The starting design is an 83-residue minibinder that lays two helices against a mostly helical face of a DUF3806 domain-containing protein from Brachyspira.

Target: MIMSKYILPENDIIRTANWISNFLIREGYHIDYTLQSLKEIDKFFKEKINKILENDDNSRNFIFAIATYIGEIIKMHFDGKWVISREVDLDDEAIGIDFKNHSIIYPLNITLELIQKQYTLEQYIKENFNTDI

Starting design: MNLSPIDREIYEVVQKLKKEFESLAAKVNAMRNNPKSKLYSRARLKIEVIKGELEELAEITKSKDVAKAISELYSAADSVLKQ

Backbone model:
């Protein structure tokens, strides 16, 4: 249904995730909203992220966009719910994912840590969700 | 205009995107003197997302009237981003 993503309360996140997924597909990555596609994000970070970050004007938006995709995949596969702060739109914790049986996570923080090479998404999912991808 | 059910749905989405764009363009123009602001940056990102969505809708629609509406909004969005 064409209209569904435009009427959801988290529609900006879903729409941004779709936008960055199309960008990554054009860059040659297999992006299909599966948990396994997070390995393609790890591959992208290894191969091309530094070239994208050379342009300071776009890097903030690009980091946020990648975070929406990562978050949407984790939310979909582990039964999360987006939590959006209405009054803190400039904070790394403005968008979070709440879970029944897991502490809240913040995809923008995760994305920044991935860029800093602190871990891979494969490692993160194994350690935090006890799942091999 | 006499639209198929699919093209009528696409047209409704385009009208919603147009209203959203008008609000975002006003914000971009109002914040043009503060380009390092996260609010400015996010407004511009949302306009980029709208452009991508218009590209997708243009590939789906079979109506020339809907395609024209898409093209006009796309040009307006592109113009704001290039100022």
């Amino acid at each position: 249904m064409i209209m569904s993503k435009y009427i959801l309360p988290e529609n900006d996140i879903i729409r941004t995730a779709n936008w960055i997924s199309n960008f990554l597909i054009r860059e040659g990555y297999h992006i299909d909203y599966t948990l396994q596609s997070l390995k393609e994000i790890d591959k992208f970070f290894k191969e091309k992220i530094n070239k994208i970050l050379e342009n300071d004007d776009n890097s903030r938006n690009f980091i946020f966009a990648i975070a929406t995709y990562i978050g949407e995949i984790i939310k979909m596969h582990f039964d999360g719910k987006w939590v959006i702060s209405r009054e803190v739109d400039l904070d790394d914790e403005a968008i979070g994912i709440d879970f029944k049986n897991h502490s809240i996570i913040y995809p923008l923080n995760i994305t920044l840590e991935l860029i800093q090479k602190q871990y891979t998404l494969e490692q993160y999912i194994k350690e935090n969700f006890n799942t091999d991808i | 205009m006499n639209l198929s059910p699919i093209d009528r749905e696409i047209y409704e989405v385009v009208q919603k995107l147009k209203k959203e764009f008008e609000s975002l363009a006003a914000k971009v123009n109002a914040m043009r003197n503060n380009p390092k602001s996260k609010l400015y940056s996010r407004a511009r990102l949302k306009i980029e997302v709208i452009k991508g969505e218009l590209e997708e809708l243009a590939e789906i629609t079979k109506s020339k009237d809907v395609a024209k509406a898409i093209s006009e909004l796309y040009s307006a969005a592109d113009s704001v981003l290039k100022q």

Binder helix 1 covers target Ile2, Met3 and Tyr6, while helix 2 runs across target Arg15, Trp19, Asn61 and Phe64. All structures and outcomes here reflect a computational view of the interface, not laboratory measurements. Mutations always refer to the binder.

## Design 1: E53F+E56H

Binder Glu53 touches target Tyr6 and pairs with Arg15; binder Glu56 pairs with target Lys5 and hydrogen-bonds to Asn18 and Asn22. Predicted affinity decreases sharply from the start. No reliable binding mode emerges, plausibly because both salt bridges are lost, though the mutations cannot be judged separately.

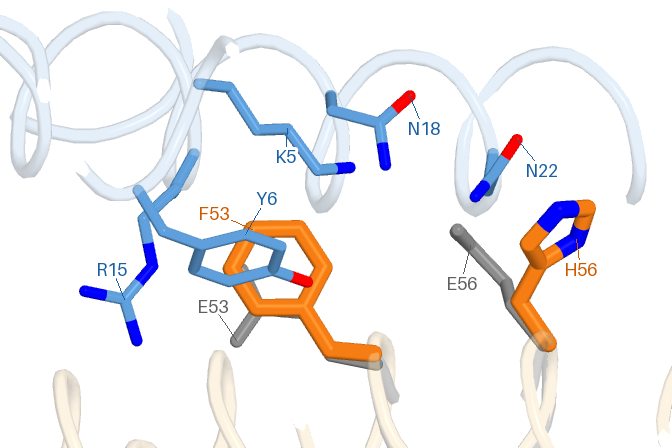
E53F+E56H overlaid on the earlier pose near target Lys5, Tyr6 and Arg15, with old side chains gray, new ones orange and target residues blue. Dashes in these pictures mark polar contacts in a single prediction; the text goes by what most predictions agree on, which may be fewer bonds.

## Design 2: K16I

Binder Lys16 lies against target Met3. The calculation favors isoleucine, making this the running best. Ile16 keeps the same partner, and a nonpolar side chain probably suits methionine better than a charged one.

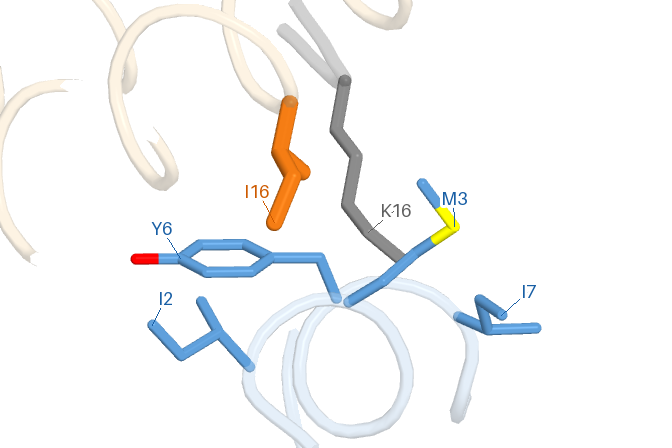
K16I beside target Ile2, Met3, Tyr6 and Ile7.

## Design 3: E9Y

In the running best, Glu9 rests against target Ile2. Tyrosine is strongly disfavored. The binder's placement becomes uncertain, perhaps because the ring fits poorly beside the target's N-terminus.

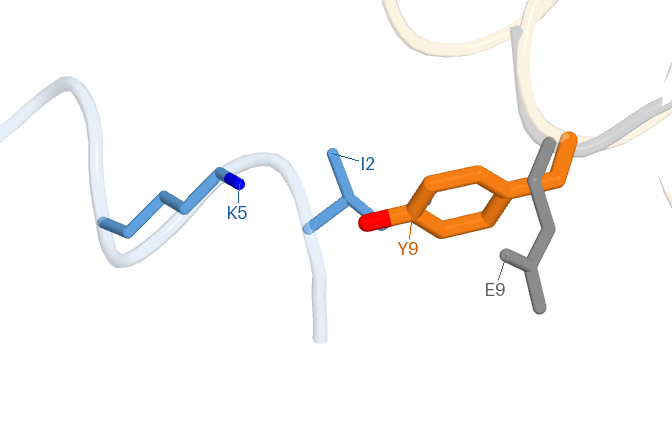
E9Y overlaid on the earlier pose, near target Ile2 and Lys5.

## Design 4: E20I+E48K

Binder Glu20 forms a salt bridge with target Arg15 but sits near the like-charged Asp12; binder Glu48 leans on target Trp19. Together, the mutations greatly decrease predicted affinity. There is no dependable pose to inspect, but losing the bridge could outweigh any relief from repulsion, and the charge reversal may also contribute.

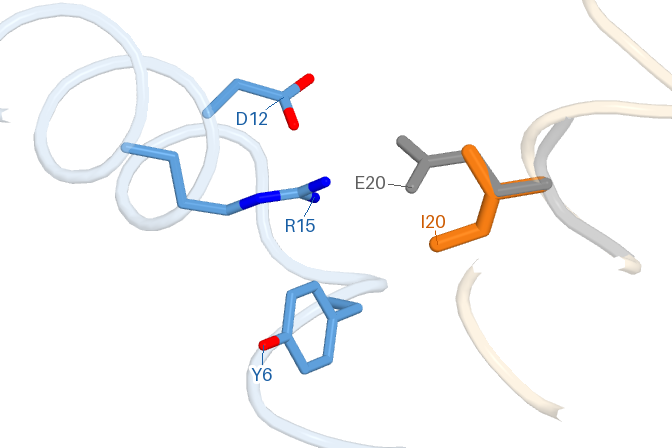
E20I overlaid on the earlier pose, near target Tyr6, Asp12 and Arg15.

## Design 5: E48A+E53N

This pair trims the binder glutamate beside target Trp19 and neutralizes another that pairs with target Arg15. The calculation heavily disfavors it. The interface is unresolved; reduced tryptophan coverage, the missing charge or both could be responsible.

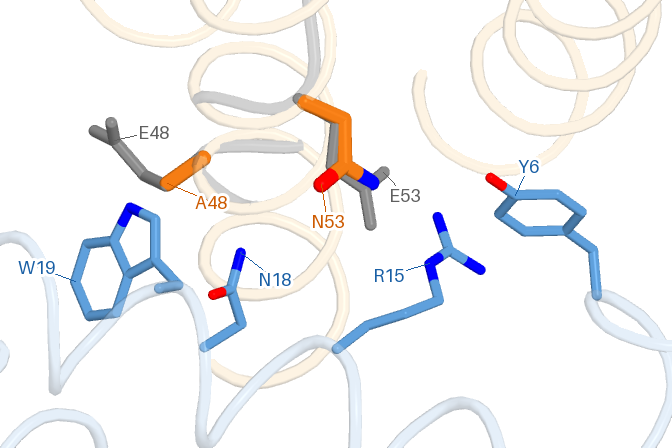
E48A+E53N overlaid on the earlier pose, near target Arg15 and Trp19.

## Design 6: R42N

Binder Arg42 lies against target Phe64. With asparagine, predicted affinity decreases steeply. No convincing complex forms, possibly because the short amide cannot cover the ring as arginine's long side chain does.

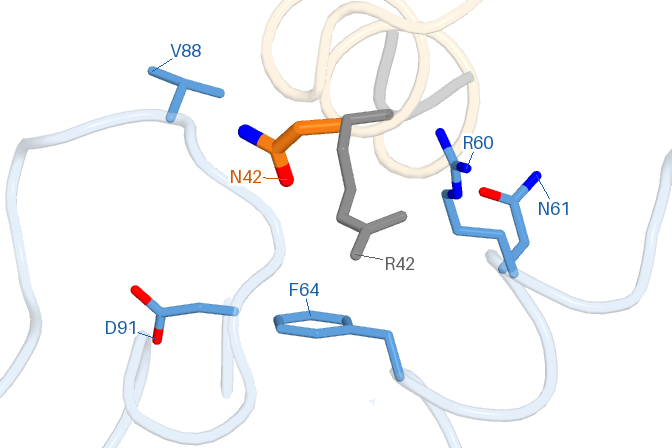
R42N near target Arg60, Asn61 and Phe64.

## Design 7: E20V+S41T

Binder Glu20 pairs with target Arg15, and binder Ser41 hydrogen-bonds to target Asn61. The combination is strongly disfavored. With the pose in doubt, the lost salt bridge and crowding from threonine's extra methyl are both candidate explanations.

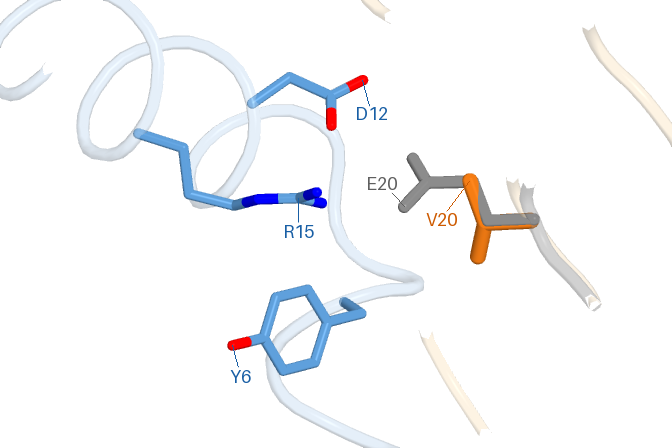
E20V overlaid on the earlier pose, near target Asp12 and Arg15.

## Design 8: E48D

Binder Glu48, which contacts target Trp19, loses one methylene but keeps its charge. A large decrease in predicted affinity follows. The binder cannot be placed reliably, suggesting that side-chain length matters here, whether for reaching the indole or because aspartate supports helices poorly.

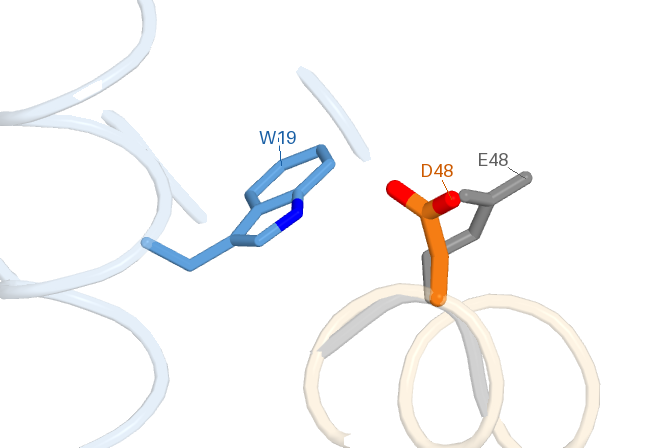
E48D overlaid on the earlier pose, beside target Trp19.

## Design 9: L45I

Binder Leu45 nestles among target Trp19, Asn61 and Phe64. Its isomer is strongly disfavored by the calculation, leaving no trustworthy pose. Size and hydrophobicity hardly change, so branching next to the backbone is the likely problem.

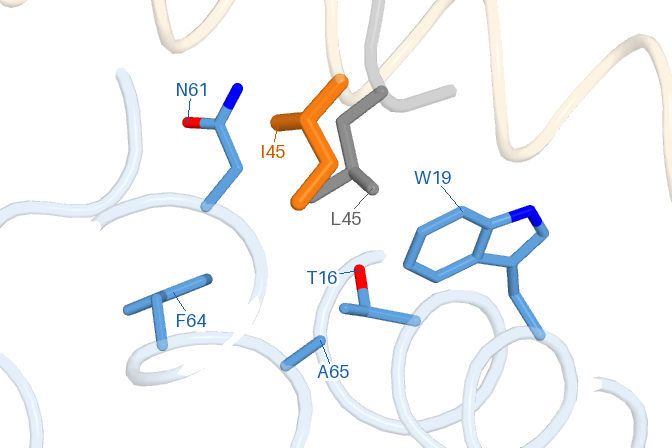
L45I among target Trp19, Asn61 and Phe64.

## Design 10: E9D+V13A

Both side chains shrink: Glu9 touches target Ile2, and Val13 meets target Ile2 and Tyr6 in the running best. Predicted affinity decreases markedly. The contacts become uncertain, and either truncation might loosen helix 1 from this patch.

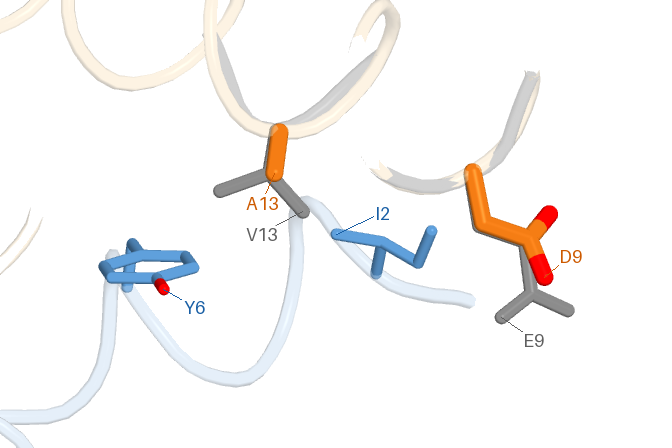
E9D+V13A overlaid on the earlier pose, near target Ile2 and Tyr6.

## Design 11: E53D

Here binder Glu53, a salt-bridge partner of target Arg15, becomes a shorter acid. The calculation disfavors this by a wide margin and finds no credible arrangement. Charge alone seems insufficient; the carboxylate probably needs glutamate's reach.

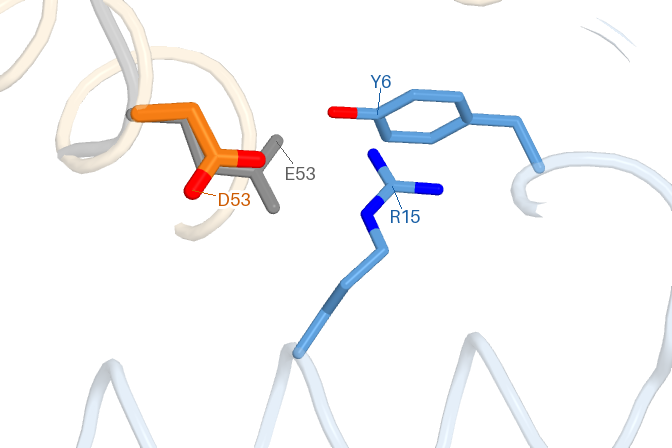
E53D overlaid on the earlier pose, near target Tyr6 and Arg15.

## Design 12: L45A+I50R

Binder Leu45 contacts target Trp19, Asn61 and Phe64, whereas binder Ile50 only grazes target Arg15. Predicted affinity falls far below that of the running best. No pose is dependable, but alanine may leave a cavity, and the new arginine may repel target Arg15.

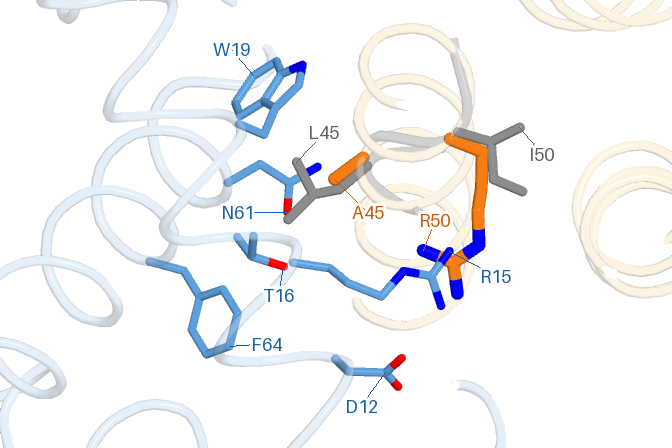
L45A+I50R overlaid on the earlier pose, near target Arg15, Trp19 and Phe64.

## Design 13: L45V

Valine now replaces the binder leucine beside target Trp19 and Phe64. It is heavily disfavored, and the complex is poorly defined. Being shorter and branched like isoleucine, valine presumably cannot reproduce leucine's fit.

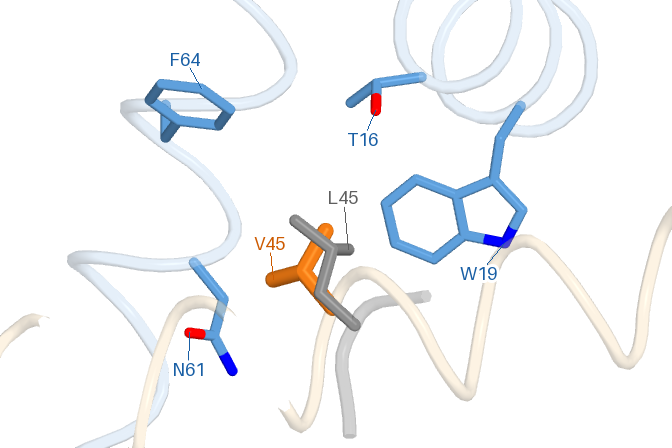
L45V among target Thr16, Trp19, Asn61 and Phe64.

## Design 14: L39K

Binder Leu39 makes only glancing contact with target Asp89. Predicted affinity increases greatly, and L39K joins K16I in the running best. Lys39 still only brushes that aspartate, while binder Lys38 gains a salt bridge to target Asp92 and binder Ser41 loses a hydrogen bond to target Asn61. Extra positive charge may suit this acidic region, though direct contacts at position 39 do not explain the gain.

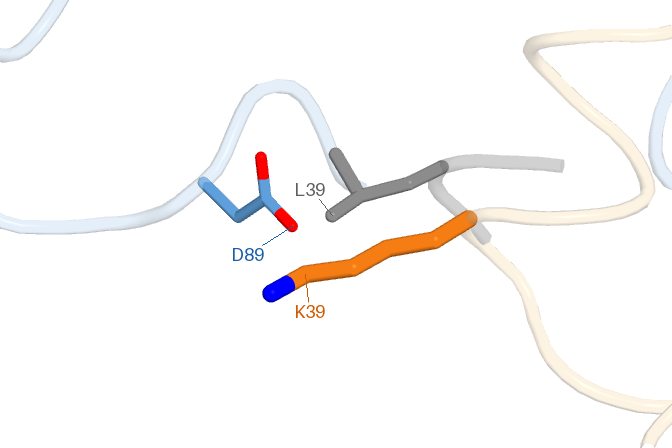
L39K beside target Asp89.

## Design 15: K36E+L57F

In the running best, loop residue Lys36 skims target Arg60, and binder Leu57 has no consistent partner. The pair is favored and becomes the running best. Glu36 makes no lasting target contact, but Phe57 settles against target Ile2 and Tyr6. Added nonpolar coverage is a plausible reason, although neither mutation is tested alone.

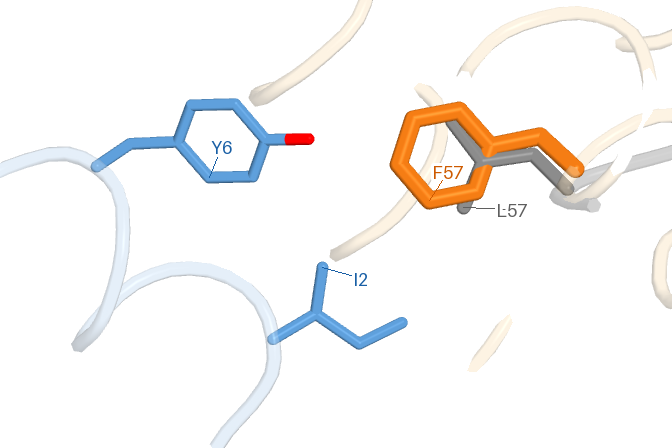
L57F beside target Ile2 and Tyr6.

## Design 16: E9I+K39F

Binder Glu9 now touches target Met1, Ile2 and Met3, hydrogen-bonding to the backbone of the latter two; binder Lys39 lightly contacts target Asp89 and Leu90. Predicted affinity decreases sharply, with no reliable pose. Isoleucine's side chain cannot make those hydrogen bonds and phenylalanine removes the positive charge, so either could be responsible.

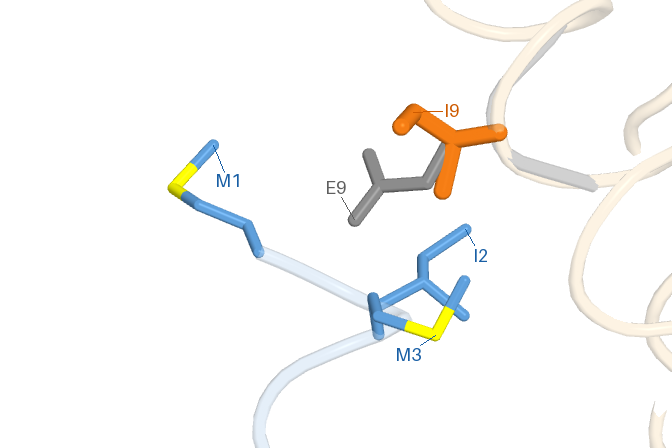
E9I overlaid on the earlier pose, near target Met1, Ile2 and Met3.

## What the predictions favor

The best design overall is design 15, carrying K16I+K36E+L39K+L57F. Its interface is confidently modelled, and its predicted affinity is far above that of the start.

Final design: MNLSPIDREIYEVVQILKKEFESLAAKVNAMRNNPESKKYSRARLKIEVIKGELEEFAEITKSKDVAKAISELYSAADSVLKQ

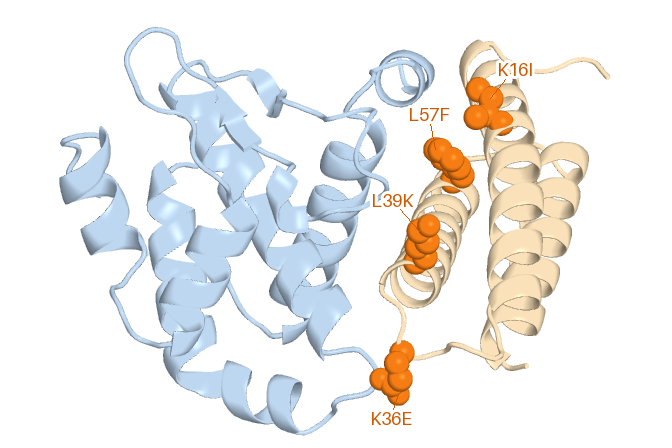
The final complex, with the target pale blue, the binder pale orange and side chains that differ from the start as orange spheres.

Along binder helix 2, the predictions favor leucine at 45 against target Trp19 and Phe64, flanked by the long side chains of Arg42 and Glu48, and a full-length glutamate at 53 for target Arg15. Lysine is preferred over leucine at binder position 39, near target Asp89.

At the target's N-terminal end, they favor isoleucine at binder position 16 and glutamate at 9, where it can hydrogen-bond to the target backbone. Binder Phe57, Val13, Glu20, Ser41 and Glu56 also look worth keeping, though their evidence comes only from paired mutations.

The changes to avoid, by these calculations, are shortening or neutralizing the interface glutamates, shortening Arg42 and putting a β-branched residue at 45. Even the conservative swaps E48D, E53D and L45I carry a large predicted cost.